The target is a putative quinol monooxygenase from Actinomycetes.

Target sequence: MASISPAQPGKVIRFTAKPGRGDELFALCADASARSSAVDRSIISRSEDDPDTMWAMEWFISDEALAAQDADPSWDAVHEEIGALVTDYESVNVRAVYSHL

Starting nanobody (VHH), numbered sequentially along the chain: EVQLVESGGGLVQPGRSLTLSCAASGFNFIIYAMGWYRQAPGKQRELVAAIGMRETNYADSVKGRFTISRDNAKNSIYLQMNSLRPEDTALYYCAKARNFGLIIDGPEQVKYWGQGTQVTVSS

Folding the sequences together gives this model.
Amino acid sequence: MASISPAQPGKVIRFTAKPGRGDELFALCADASARSSAVDRSIISRSEDDPDTMWAMEWFISDEALAAQDADPSWDAVHEEIGALVTDYESVNVRAVYSHL
Amino acid sequence: EVQLVESGGGLVQPGRSLTLSCAASGFNFIIYAMGWYRQAPGKQRELVAAIGMRETNYADSVKGRFTISRDNAKNSIYLQMNSLRPEDTALYYCAKARNFGLIIDGPEQVKYWGQGTQVTVSS
């Protein structure tokens, strides 16, 4: 019974890496997502038009779990590594409405 | 290491304006939300304004009077404070978020604080 519940918090994120650094950025983001106890579901995709741009779509267990991760200093090093590769970034907060997984 | 250096505070009369500046160093500025908090005597530190790459958030008490901005080339944020009131008197702190890409909405989401710059609004 894998599902994203209605109103589950999520984020839709676009990262653009420095030219030629897309593979590095993808690896860091995928690893961070896989290690997160706050992330319930995650899909990370590469733009077909730009190999250095990726889109991450993530849904979190709860608002509380996301807030706890945001306050957790153990994530600082990976956030800094990601930031060192990024030339542009955009994030939108979303709430789940429907899922078919 | 990480440094946040505020400047621009001072004593001003009600209705006047001030611009606060915060120069940041020691981290990748572009990916973190930055913000201004203030603390009046006897009160808890409260959010004034926060700025991410594309989003801003303001306390209701300052909307329409204060404007936060950032200059990524100078690793700096600014707070333009117009129509100042005595209740704006406080120590103003520059803040760096712990997590990237999100508007700061509470002090627990702040990793680093500046030393603060005093703003006093008095006749």

All structures and effects on binding described here come from computational prediction, not from laboratory measurement.

For the first candidate, M53L in the binder's CDR2, the predicted binding call is about unchanged relative to the starting design. Methionine rests against target D88 and Y89, whereas leucine lies against Y89 and E90. The neighbouring binder residue R54 loses its bonds to D88 and Y89 but also escapes the like charge of target R14, so losses and gains may cancel. The starting design remains the current lead.

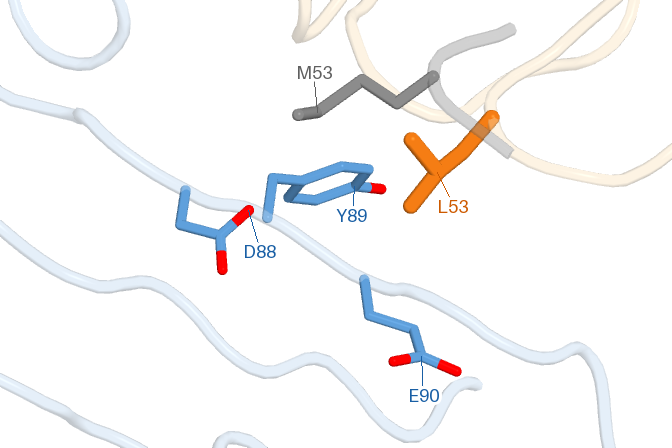
M53L beside target D88, Y89 and E90, with the old side chain in gray, the new one in orange and target residues in blue. In every panel, a dashed line is a polar contact in that particular model; some don't hold up in repeat predictions, and the text doesn't count them.

In our computational screen, Y32F in CDR1 is predicted to strengthen binding. Tyrosine only grazes target H79 and E80, while phenylalanine settles against both, perhaps because the ring fits the helix better without its hydroxyl. Elsewhere on the binder, K96 gains a salt bridge to E80, the R98 backbone gains a hydrogen bond to H79, and I31 leaves target G83. Y32F is carried forward.

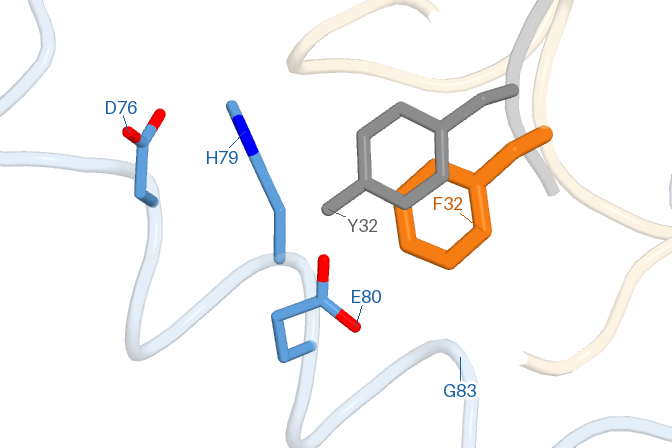
Y32F with target D76, H79, E80 and G83.

Flagging I31L in CDR1 with N99Q in CDR3: predicted to be far looser than the current lead. In the lead, I31 touches target V86 and D88, and N99 hydrogen-bonds to target D70 while leaning on H79. The candidate has no reliable placement, so the altered branching at 31 cannot be separated from the longer amide at 99.

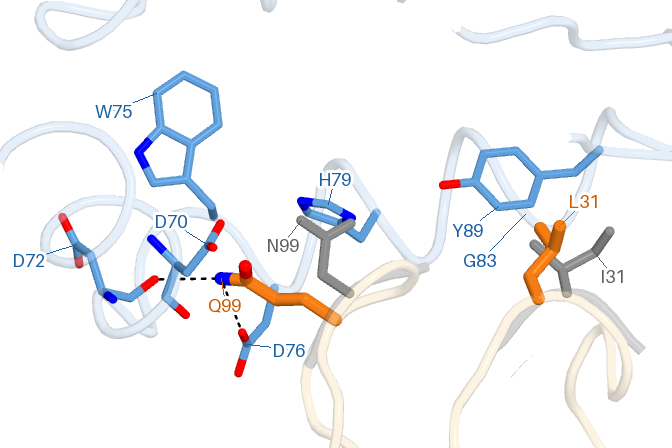
N99Q and I31L among target residues including D70, H79, G83 and Y89.

Carrying F100T in CDR3, the nanobody is expected to be a much weaker binder than the current lead. The phenylalanine ring occupies a largely hydrophobic patch formed by target F15, I82, G83 and Y89. With threonine, no convincing complex emerges, plausibly because a small, hydroxyl-bearing side chain is a poor match for that surface.

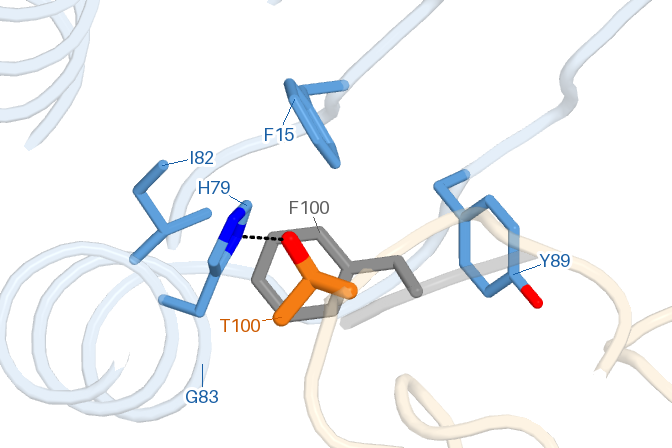
F100T with target F15, H79, I82, G83 and Y89.

For R98N with G101N, both in CDR3, the predicted call is greatly weakened binding relative to the current lead. R98 lies along target A71 and P73 and forms a salt bridge with D76, while G101 just brushes target Y89. Asparagine removes reach and charge at one position and adds bulk at the other. Either could matter, and the candidate's position on the target is uncertain.

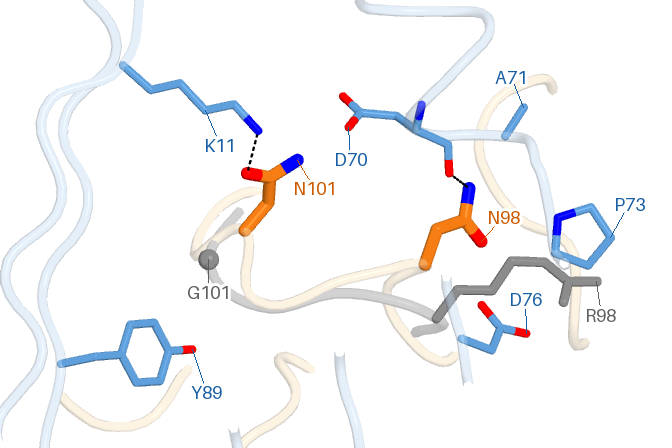
R98N and G101N near target A71, P73, D76 and Y89.

In our screen, R98Y is predicted to weaken binding sharply. Tyrosine is large, but its rigid, neutral ring cannot reproduce arginine's salt bridge to target D76. No dependable bound structure results, which suggests that size alone is not enough here.

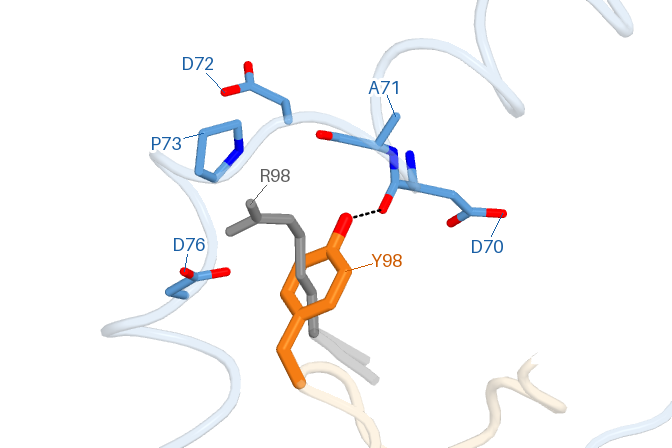
R98Y with target D70, A71, D72, P73 and D76.

Flagging K111N in CDR3: modelled as tighter than the current lead. Asparagine gives up lysine's salt bridge to target D76 but stays in contact with that residue. Binder R98 now packs against D76 as well as pairing with its charge, and the backbone of binder G101 gains a hydrogen bond to target Y89. The loop may sit better without a second cation competing for the aspartate. K111N joins Y32F in the lead.

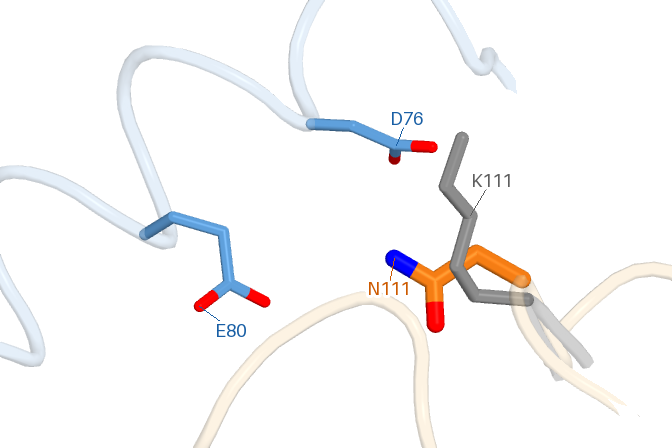
K111N with target D76 and E80.

Carrying R98H, the nanobody is predicted to bind far more weakly than the current lead. Histidine still makes contacts, hydrogen-bonding to target D76 and the D70 backbone, and to H79 through its own backbone. However, the D76 salt bridge and the packing against target P73 disappear, and binder N99 loses its hydrogen bond to H79. A shorter, mostly neutral side chain appears unable to make up for arginine's charge and reach.

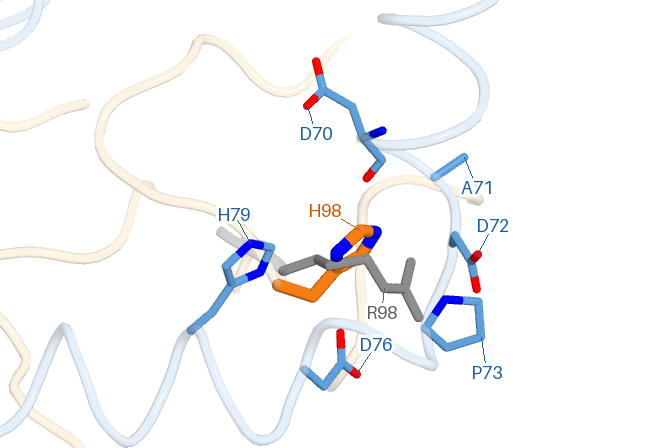
R98H beside target D70, A71, P73, D76 and H79.

For R98Y with L102N in CDR3, the computed call is much weaker binding than the current lead. The pair removes the arginine that engages target D76 and the leucine that rests on target D70, and the candidate cannot be placed with confidence. R98Y already fares badly alone on an earlier lead, so this says little about L102N.

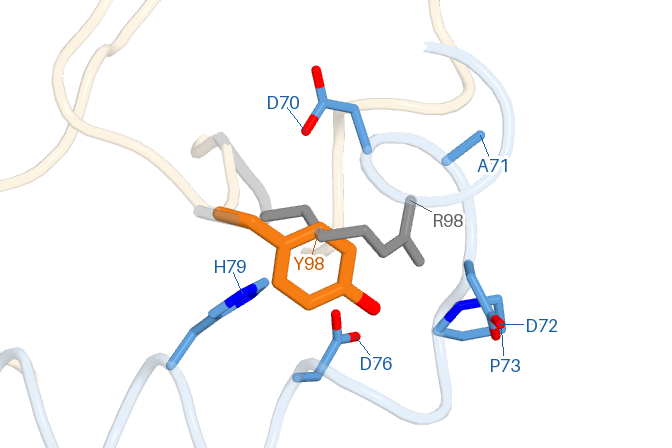
R98Y laid onto the earlier design's pose, near target D70, A71, P73 and D76.

In our computational screen, G101N with L102S is predicted to weaken binding severely. In the lead, the G101 backbone hydrogen-bonds to target Y89 and L102 covers target D70. A side chain at 101 could restrict the loop's shape, and serine offers less packing surface than leucine. Without a trustworthy complex, neither explanation can be singled out.

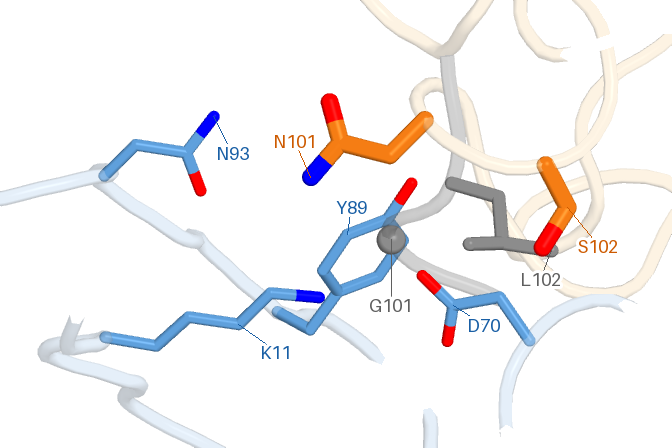
G101N and L102S laid onto the earlier design's pose, with target K11, D70, Y89 and N93.

Flagging F32N, R54K and K96R, one in each CDR: expected to be far looser than the current lead. N32 loses the ring's contact with target E80, although R96 keeps the salt bridge there. K54 pairs with target E90, abandoning arginine's bonds to D88 and the Y89 backbone. Binder M53, G101 and N111 also lose contacts, so the damage is widespread and cannot be assigned to one substitution.

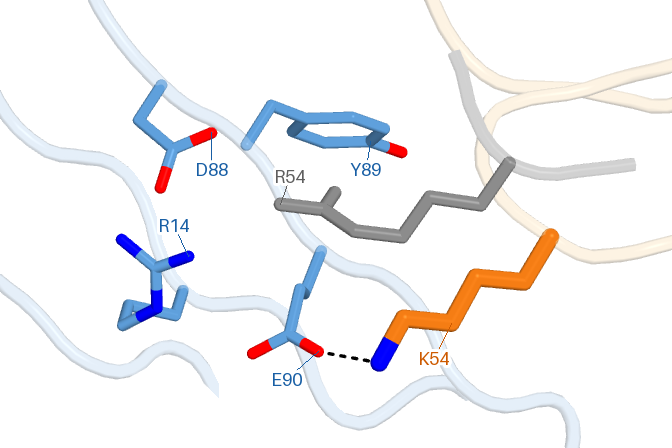
R54K with target R14, D88, Y89 and E90.

Carrying I31Q and N111W, the candidate is modelled as a much weaker binder than the current lead. Glutamine puts a polar group where isoleucine meets target V86 and Y89, and tryptophan puts a bulky ring where asparagine meets target D76. Both are plausible mismatches, but the predicted arrangement is too uncertain to tell which matters.

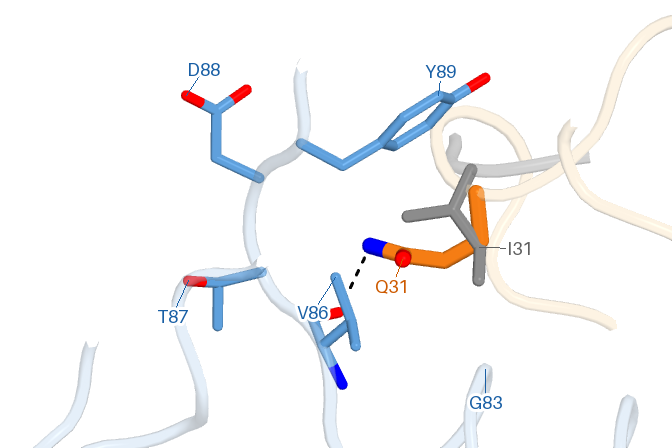
I31Q with target G83, V86, T87, D88 and Y89.

For G101R, the predicted call is greatly weakened binding relative to the current lead. Glycine brings the CDR3 backbone close enough to hydrogen-bond to target Y89, whereas the arginine candidate finds no well-defined binding position. There may be too little room for a long side chain, or the loop may need the backbone angles that glycine allows.

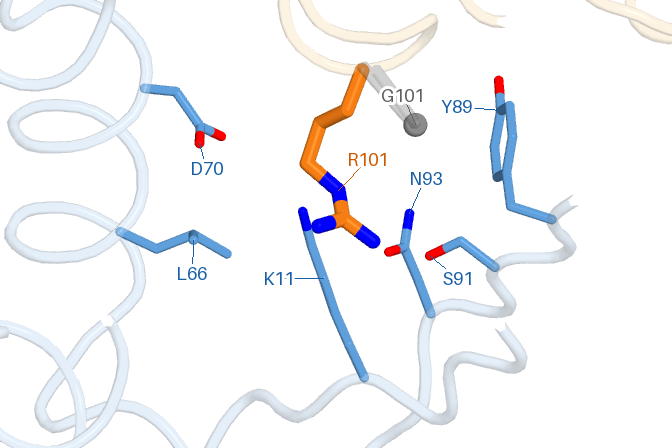
G101R laid onto the earlier design's pose, near target K11, L66, D70 and Y89.

In our screen, N28L in CDR1 is predicted to weaken binding by a wide margin. N28 hydrogen-bonds to the target backbone at G83 and V86, where a helix gives way to a loop. Leucine is similar in size, but its side chain cannot form such bonds. The candidate yields no credible complex, suggesting that the amide helps anchor CDR1.

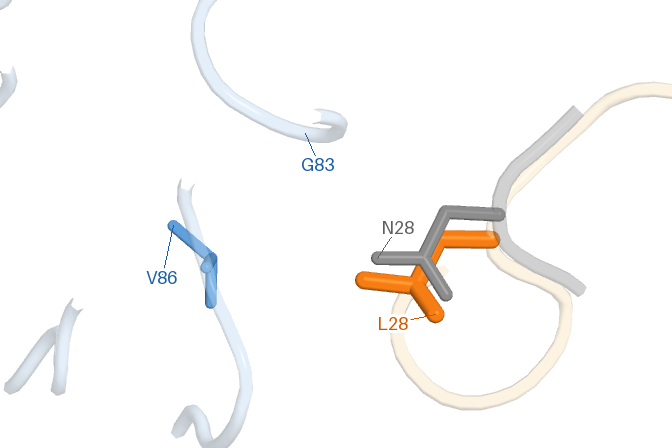
N28L with target G83 and V86.

Flagging M53D with G101R: computed to be far looser than the current lead. The nanobody shifts on the target. D53 touches target Y89 and E90 and hydrogen-bonds to the S91 backbone, while R101 lies against target A67 and D70 instead of bonding to Y89. CDR1 picks up new contacts, but binder I31 leaves target V86 and binder R54 loses its bonds to D88 and Y89. Since G101R is harmful alone, the effect of M53D remains unclear.

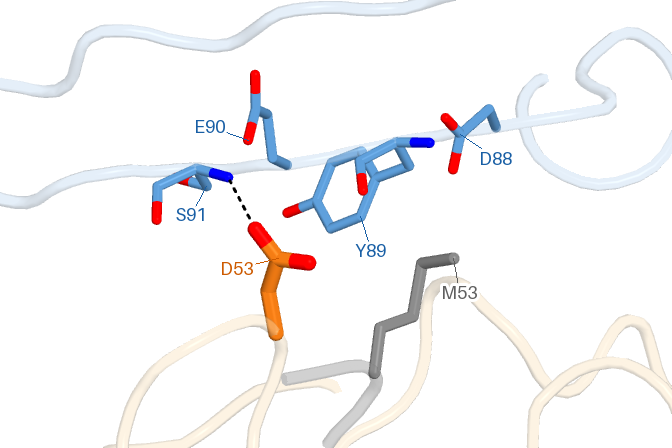
M53D with target D88, Y89, E90 and S91.

Carrying R98F, the nanobody is expected to bind much more weakly than the current lead. Phenylalanine could in principle cover target A71 and P73, but it offers no charge to D76. As with tyrosine, the bound arrangement is unresolved, consistent with a position that needs more than packing.

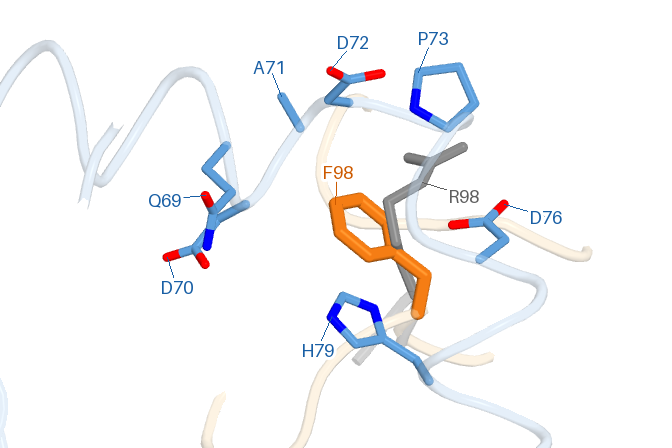
R98F laid onto the earlier design's pose, near target D70, A71, P73 and D76.

For R98D, the modelled call is far weaker binding than the current lead. A long cation becomes a short anion beside target D76, in a stretch that also holds D70 and D72. Repulsion probably compounds the loss of the salt bridge, though there is no reliable complex to show it.

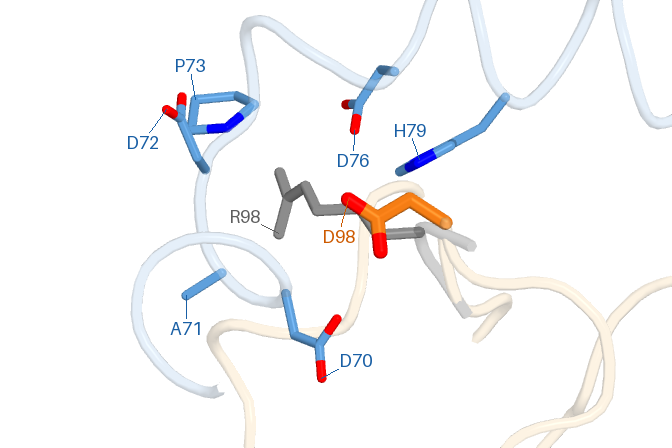
R98D laid onto the earlier design's pose, near target D70, D72, P73 and D76.

In our computational screen, F100L with E108R, both in CDR3, is predicted to strengthen binding. Leucine keeps the contacts with target F15 and Y89 but gives up those with H79, I82 and G83. R108 only skims target A71, where glutamate rests more firmly, and binder G101 loses its hydrogen bond to Y89. These contacts do not explain the gain. Added positive charge may suit this acidic surface, but neither substitution is tested alone. Both are carried forward.

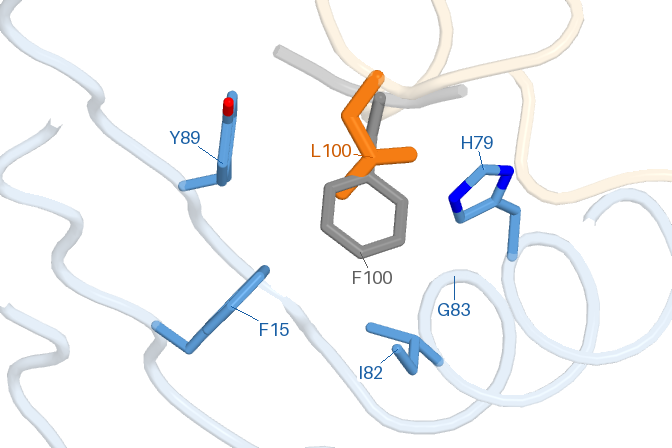
F100L with target F15, H79, I82, G83 and Y89.

Flagging I30R and I31V in CDR1 with L100V in CDR3: predicted to be tighter than the current lead. I30 makes no lasting contact, whereas R30 forms a salt bridge with target D88 and a hydrogen bond to the T87 backbone. V31 stays on target V86 and trades T87 and D88 for G83 and Y89. V100 keeps target F15, exchanges Y89 for I82 and makes a backbone hydrogen bond to H79, as binder R98 loses its own. The new charge pair is an appealing explanation, but the credit belongs to the set, and all three are kept.

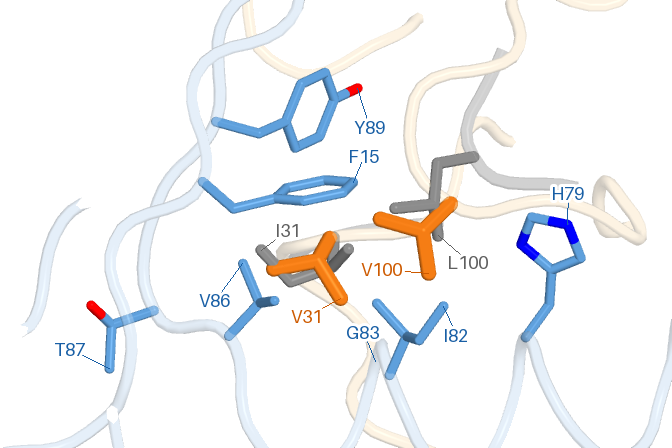
L100V and I31V among target F15, H79, I82, G83, V86 and Y89.

The best design overall combines I30R, I31V, Y32F, F100V, E108R and K111N. Its interface is confidently modelled, and it is predicted to bind far better than the starting nanobody.

Final sequence: EVQLVESGGGLVQPGRSLTLSCAASGFNFRVFAMGWYRQAPGKQRELVAAIGMRETNYADSVKGRFTISRDNAKNSIYLQMNSLRPEDTALYYCAKARNVGLIIDGPRQVNYWGQGTQVTVSS

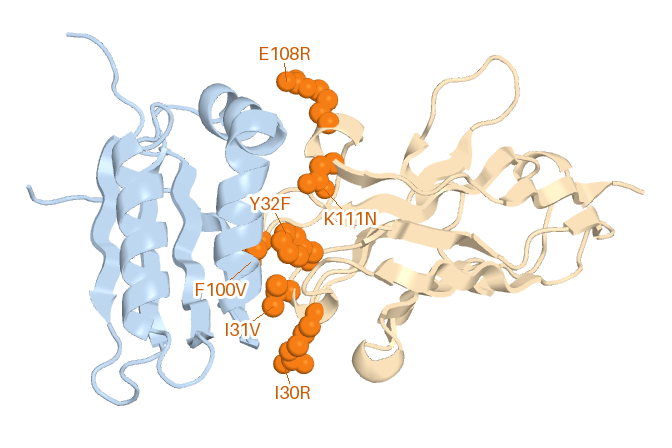
The final complex, with the target in pale blue, the binder in pale orange and side chains that differ from the start as orange spheres.

The predictions favor a binder that meets this target's acidic residues with well-placed positive charges. The clearest case is binder R98, which reaches past target A71 and P73 to D76. Binder K96 pairs with target E80, and binder R30 and R54 with target D88, although their individual contributions are not isolated. More charge is not always better, since neutral asparagine is preferred to lysine at binder position 111.

Between these charges, the predictions favor nonpolar packing: phenylalanine at binder position 32 against the target helix, an aliphatic residue at 31 by target V86, and a hydrophobic residue at 100 on target F15, where leucine and valine both appear in improved candidates. Binder position 53 accepts methionine or leucine. The polar amide of binder N28 and the glycine at 101 are best retained, as are N99 and L102, though the evidence for those two comes only from combined substitutions.

The binder changes that the predictions most clearly disfavor are an aromatic, histidine or acidic residue at 98, threonine at 100, arginine at 101 and leucine at 28.